The target is a polymer-forming cytoskeletal protein from the FCB group of bacteria, possibly shown here as a single domain.

Target sequence: MQTKEKPTYTIIGTTTVIDGPVHVNGDIIIGGTIKSNIDAKGTVRIPEGGLVDGNIRAKEVHLNGRVTKGIYADEKIVLGIKSEFSGELVTKKLVVEEGAQISGKMQVTEKKANKIIESVNESE

The binder is a minibinder of 86 residues, and this is its first version.

Starting design: SNESNVVLEINFKGGNLKLRITSKFEELMNDPESRKELFKILEQALPVIDSYLEKIGPKDEEAAKSIMRNKSEVEYLLKRLRELMQ

Predicted complex (target, then binder):
Amino acid sequence: MQTKEKPTYTIIGTTTVIDGPVHVNGDIIIGGTIKSNIDAKGTVRIPEGGLVDGNIRAKEVHLNGRVTKGIYADEKIVLGIKSEFSGELVTKKLVVEEGAQISGKMQVTEKKANKIIESVNESE
Amino acid sequence: SNESNVVLEINFKGGNLKLRITSKFEELMNDPESRKELFKILEQALPVIDSYLEKIGPKDEEAAKSIMRNKSEVEYLLKRLRELMQ
């Protein structure tokens, strides 16, 4: 039988609070609250009501909730209609939808965002 | 589709920066409640454009010319938004 490559999912429910860093070897959907940094190999999706009080590092980030610090996505950031973002974002592709609330600095660059942030983290 | 909600897209691919201001952006300029958000979006896009132009301008005349049209469009829309928000 030919196996399909399936994405690995992690789903954080709307009533869940995680008070610590999250490392995911795959994709994650954050319906609840994460009170620290997120490092994902794949896509981070934050629907309306989701909150990340920390930095996000991922391949792609799709935001319809709230992020309080930086978003560093190697390939793409989508700031959706109900997104609230204040901080630095770095990516190769930025898509902004109506109603997105952006306050901070944007960097759209050919370099992978997580290579840039890796050098900063080594200073800490 | 979510494409109908997009107001701005910036994409760096294959050494090229492409910027697209959509018809939805232009539609929302007619909505006084949207103008402040549109202004902030464009304000933040200018440093992205300028950073690219510093790198590519002398080396690729066609790429520079293309993104310069986007810069002129952004500057024009910023001027219009300032006037509308008085």

Every structure and every verdict on binding below is a computer prediction; none has been tested at the bench.

In the starting model, the binder lays its first strand beside the target strand that runs from K93 to E97. Backbone hydrogen bonds hold the two together: binder V7 and L8 pair with target V96, I10 with L94, and F12 with K92 just past the strand's end. In the loop before the strand, binder N5 pairs with target E98. Side chains fill in around this seam. Binder I10, F12 and L17 rest against target V108, binder I41 covers V96, and binder V48 sits over M106 and V108, with Q44 also against M106. Charge matters too: binder E9 forms a salt bridge with target K93, and binder K24 forms one with E98, close to binder L28. This design is the first running best.

Trial 1 makes the substitution S4→A in the loop ahead of the binder's first strand. S4 has no steady contact with the target. The change is predicted to leave binding about where it was, so the running best keeps S4. A4 makes no steady contact either, and swapping one small side chain for another away from the interface probably matters little.

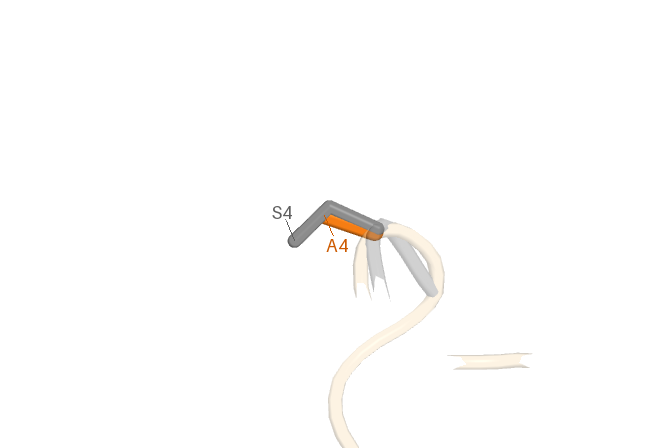
Close-up of S4→A, with the old side chain gray and the new one orange; no target residue is close enough to be drawn in blue. In every panel, a dashed line is a polar contact in that particular model; some don't hold up in repeat predictions, and the text doesn't count them.

Trial 2 turns to the binder's second helix with Q44→E. Q44 lies against target M106. Predicted binding again holds about level, and Q44 stays in the running best. E44 keeps the contact with M106. The two side chains are nearly the same size, which likely explains why the added negative charge makes so little difference.

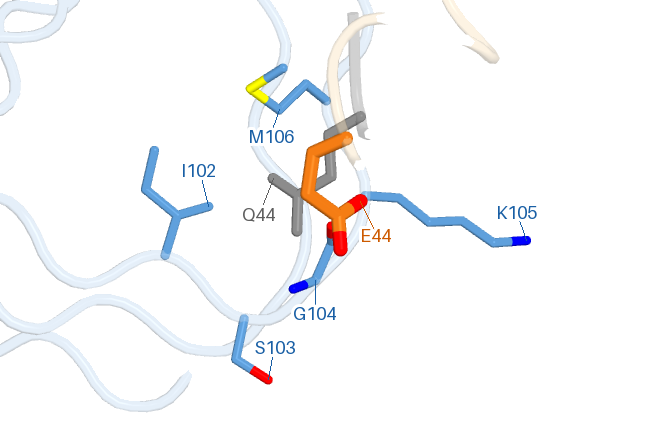
Close-up of Q44→E beside target residues I102, S103, G104, K105 and M106.

Trial 3 combines two substitutions, F12→M in the first strand and K55→L in the second helix. F12 pairs through its backbone with target K92 and covers V108, T109 and E110; K55 has no steady contact. Together they are predicted to weaken binding greatly, and neither is kept. M12 holds every contact F12 had, and L55 still touches nothing steadily, though binder V7 loses its side-chain contact with target V96. These contacts do not account for so large a drop, and the trial cannot say which substitution is responsible.

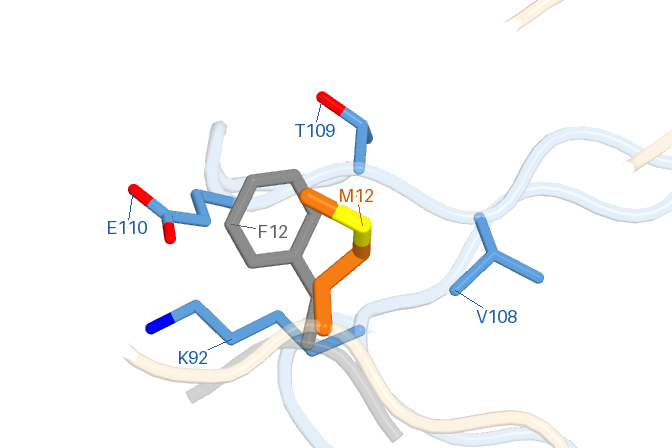
Close-up of F12→M beside target residues K92, V108, T109 and E110.

Trial 4 returns to the same strand position of the running best with F12→P alone. The phenylalanine being replaced has the backbone pairing with target K92 and the contacts with V108, T109 and E110 already described. This substitution, too, is predicted to weaken binding greatly, and F12 remains. The model finds no dependable placement for the variant. Proline fits poorly into a strand held by backbone hydrogen bonds, which is the probable reason.

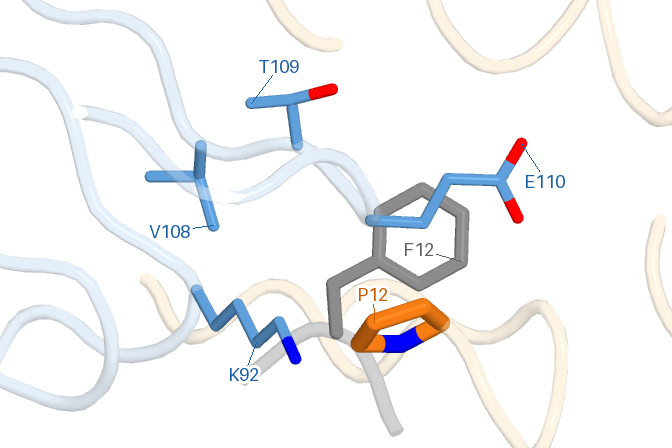
Close-up of F12→P, the variant laid onto the earlier design's pose, with target residues K92, V108, T109 and E110.

Trial 5 tries E37→L, on the binder's second helix. E37 only grazes target G99, A100 and Q101, in the loop that follows the paired strand. A large loss of binding is predicted, and E37 stays. No reliable pose emerges for L37, so there are no new contacts to read. A greasy side chain facing a loop rich in exposed polar backbone is a plausible cause.

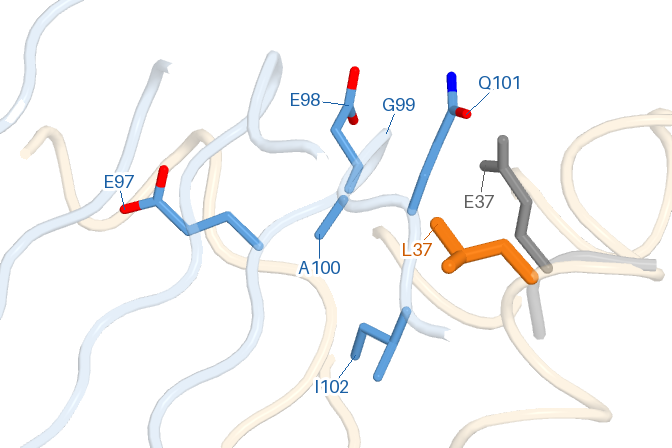
Close-up of E37→L, the variant laid onto the earlier design's pose, with target residues E97, E98, G99, A100, Q101 and I102.

Trial 6 comes back to helix position 44 with Q44→S. As before, the glutamine rests against target M106. This substitution is predicted to strengthen binding, and S44 enters the running best. The serine still touches M106, so the contact list alone does not show where the gain comes from. A smaller side chain may simply sit more easily in this spot.

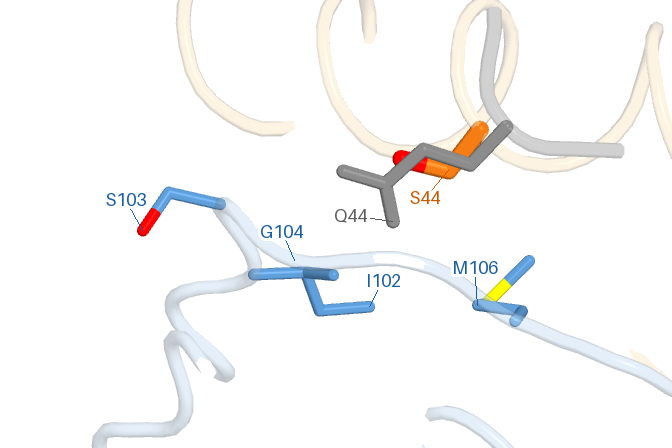
Close-up of Q44→S beside target residues I102, S103, G104 and M106.

Trial 7 replaces a charged residue in the binder's first strand: E9→L. E9 lies along target K93 and forms a salt bridge with it. The substitution is predicted to weaken binding by a wide margin, so E9 is retained. The model cannot place the variant with any certainty. Leucine has no charge to offer the target's lysine, which probably contributes to the loss.

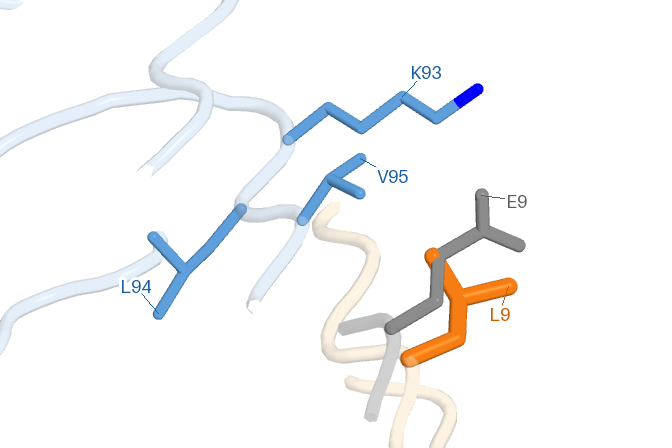
Close-up of E9→L, the variant laid onto the earlier design's pose, with target residues K93, L94 and V95.

Trial 8 tests S44→K, at the position where the running best now has serine against target M106. It is predicted to weaken binding, and S44 stays. On paper K44 does more than S44: it touches target S103, G104 and M106, and its side chain hydrogen-bonds to the backbone of G104. Those extra contacts evidently do not pay for themselves, perhaps because the long, charged side chain is too bulky here.

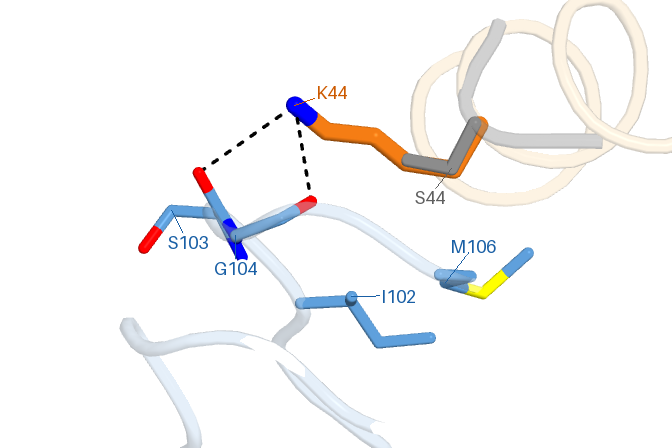
Close-up of S44→K beside target residues I102, S103, G104 and M106.

Trial 9 pairs S1→E, at the binder's first residue, with G14→R, in the loop after the first strand. S1 brushes target H62, V78 and E97, while G14 brushes E110. The pair is predicted to weaken binding greatly, and both original residues remain. Neither new side chain settles into a trustworthy position. E1 would bring a negative charge toward target E97, which may hurt, but the two substitutions were made together and their effects cannot be separated.

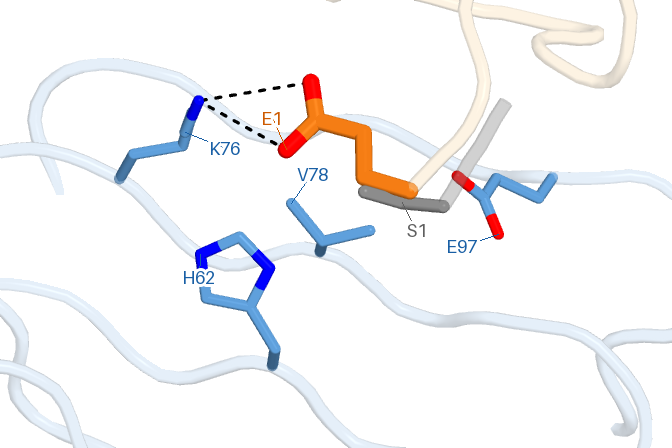
Close-up of S1→E beside target residues H62, K76, V78 and E97.

Trial 10 makes a subtle exchange in the first strand, I10→L. I10 pairs through its backbone with target L94 and rests its side chain on V108. The predicted result is weaker binding, and I10 stays. Yet L10 keeps the backbone pairing and touches both L94 and V108, binder E9 now meets target V95, and the backbone of binder G15 gains a hydrogen bond to E110. The contacts do not explain the loss; they point, if anything, the other way.

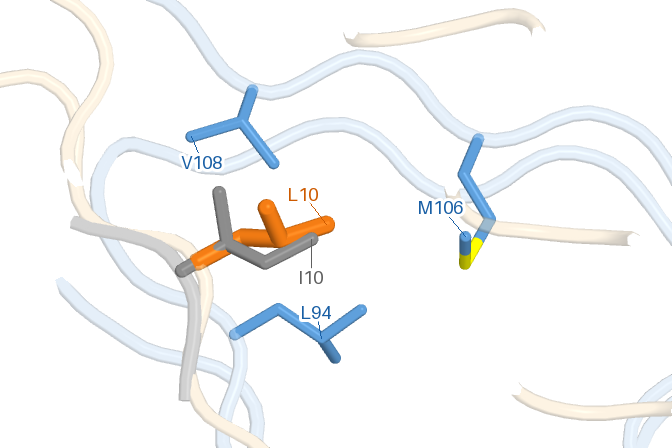
Close-up of I10→L beside target residues L94, M106 and V108.

Trial 11 joins G15→H, in the loop after the first strand, with A45→E, on the second helix. G15 skims target E110, and A45 skims M106. Binding is predicted to weaken greatly, and the running best keeps G15 and A45. The variant has no confidently modelled position. Both substitutions put larger side chains where small ones sat close to the target, so crowding is a reasonable suspicion, though the trial cannot divide the blame.

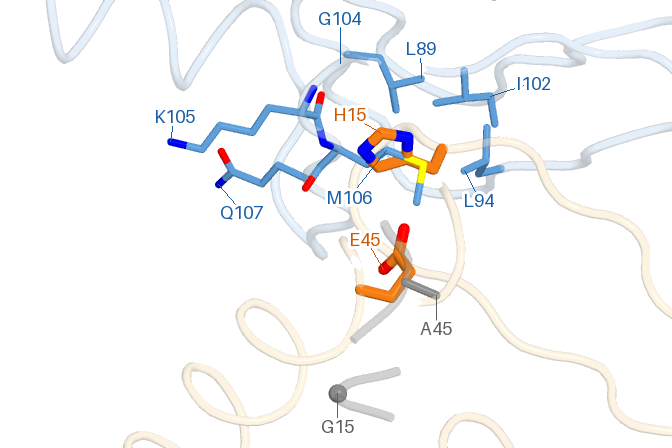
Close-up of G15→H and A45→E, the variant laid onto the earlier design's pose, with target residues L89, L94, I102, G104, K105, M106 and Q107.

Trial 12 brings together N16→K, at the start of the binder's second strand, and K24→R, on its first helix. N16 has no steady contact with the target, whereas K24 forms a salt bridge with target E98. The pair is predicted to strengthen binding, and both substitutions join the running best. R24 preserves the salt bridge, K16 still touches nothing steadily, and the backbone of binder G15 gains a hydrogen bond to target E110. Arginine keeps the positive charge that E98 calls for, but which substitution brings the gain remains unknown.

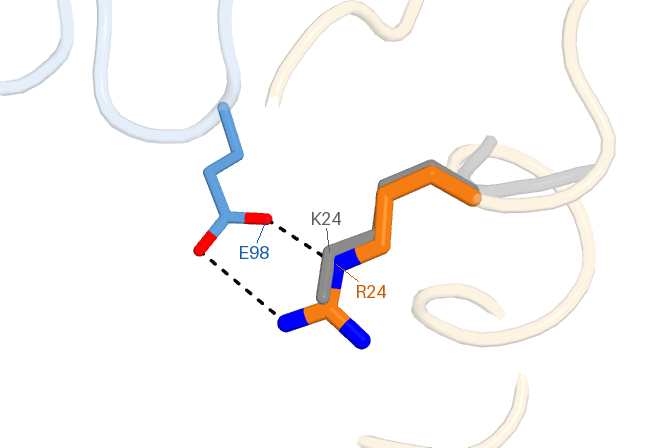
Close-up of K24→R beside target residue E98.

Trial 13 substitutes one greasy residue for another on the second helix: V48→L. V48 covers target M106 and V108. The change is predicted to weaken binding greatly, and V48 is kept. L48 touches M106 and Q107 instead, losing V108. The disturbance spreads into the first strand, where binder I10 loses V108 and F12 loses T109 and E110. The slightly larger leucine may not fit this tight spot.

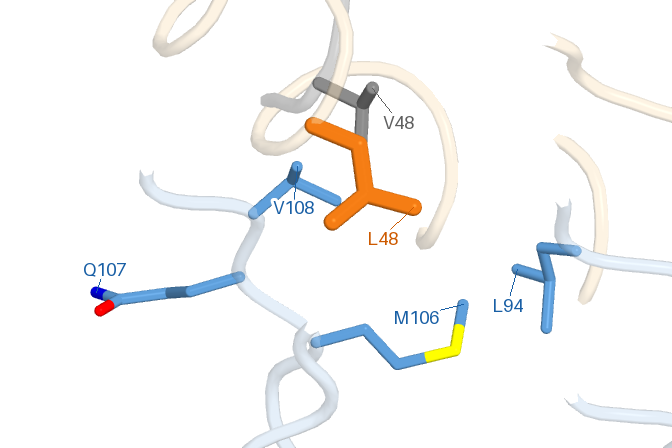
Close-up of V48→L beside target residues L94, M106, Q107 and V108.

Trial 14 revisits the end of the first strand with F12→Q. F12 still pairs with target K92 and covers V108, T109 and E110. Predicted binding stays roughly level, and F12 remains in the running best. Q12 keeps the backbone pairing and the contacts with T109 and E110, but not the one with V108. Its side chain adds a hydrogen bond to the backbone of E110, and elsewhere binder N5 reaches target I81. The new polar contact may make up for the lost greasy one.

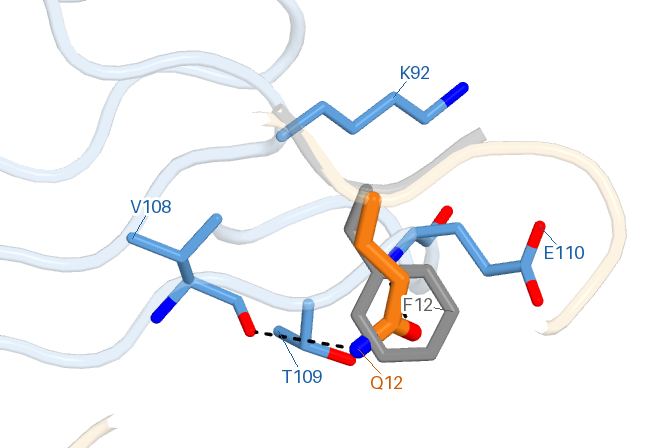
Close-up of F12→Q beside target residues K92, V108, T109 and E110.

Trial 15 places a proline in the middle of the first strand, I10→P. In the running best, I10 pairs with target L94 through its backbone and lies against both L94 and V108. A steep loss of binding is predicted, and I10 stays. The model offers no credible placement for P10. As a residue ill-suited to backbone pairing, proline probably breaks up the seam between the strands.

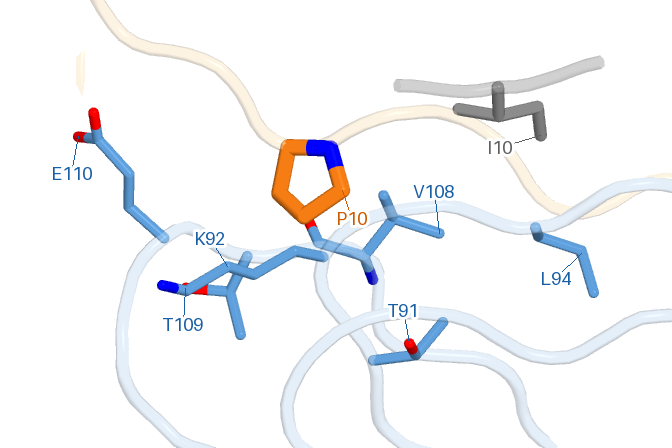
Close-up of I10→P, the variant laid onto the earlier design's pose, with target residues T91, K92, L94, V108, T109 and E110.

Trial 16 makes the substitution L28→E on the first helix. L28 rests against target E98, the residue that also holds the salt bridge with binder R24. The substitution is predicted to weaken binding greatly, and L28 is retained. E28 still lies against E98, but now as one negative charge beside another, and that repulsion is the likely cause.

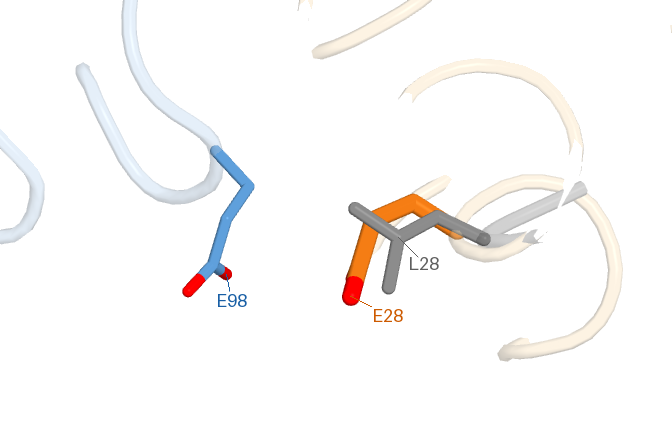
Close-up of L28→E beside target residue E98.

Trial 17 goes back to position 37 on the second helix with E37→N. In the running best, E37 touches target G99. The substitution is predicted to strengthen binding, and N37 becomes part of the running best. N37 keeps the contact with G99, and its side chain hydrogen-bonds to the backbone of G99 and A100; binder N5 also reaches target I81. A short polar side chain appears to suit this exposed loop backbone.

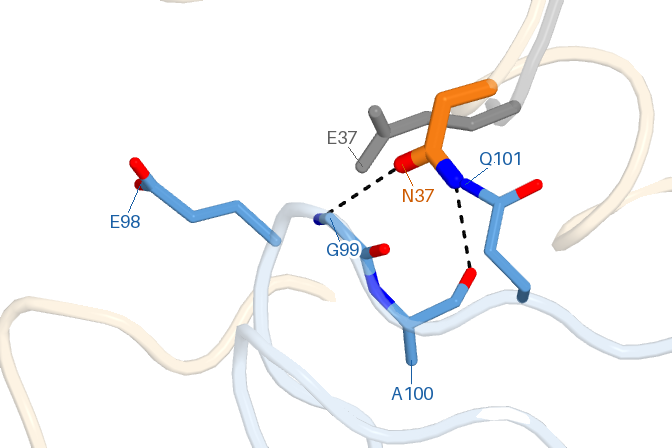
Close-up of E37→N beside target residues E98, G99, A100 and Q101.

The overall best is therefore the starting design with four substitutions: N16→K, K24→R, E37→N and Q44→S. It is predicted to bind far more strongly than the start.

Final design: SNESNVVLEINFKGGKLKLRITSRFEELMNDPESRKNLFKILESALPVIDSYLEKIGPKDEEAAKSIMRNKSEVEYLLKRLRELMQ

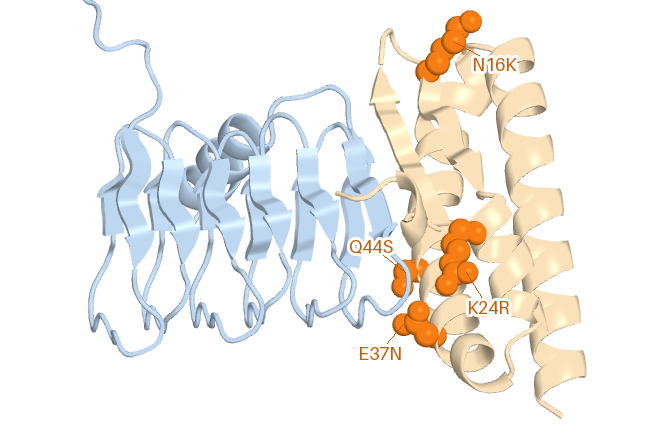
The whole final complex, with the target pale blue, the binder pale orange and the side chains that differ from the start shown as orange spheres.

What this target wants, as far as the predictions show, is first a clean strand laid beside K93 to E97. Binder positions 7, 8, 10 and 12 carry that pairing, and proline is heavily disfavored at both places it was tried, 10 and 12. Position 10 favors isoleucine even over leucine. Position 12 is more forgiving, since glutamine does about as well as phenylalanine; the poor result with methionine came alongside a second substitution and settles little.

Around the strand, side chains need to match their neighbors. The predictions favor a negative residue at position 9, near target K93, over leucine, although the final model shows E9 against V95 and no longer lists the salt bridge. Near target E98, a positive residue at 24 and a greasy one at 28 look right, and a negative charge at 28 should be avoided. Lysine and arginine both make the salt bridge at 24, but whether arginine is better is unproven.

On the second helix, valine at 48 suits M106 and V108 better than leucine does. Position 44 favors small serine over glutamine or lysine, even though lysine makes more contacts. At 37, asparagine can hydrogen-bond to the loop backbone at G99 and A100, while leucine is strongly disfavored. Larger or charged residues at 1, 14, 15 and 45 call for caution, though they were tried only in pairs.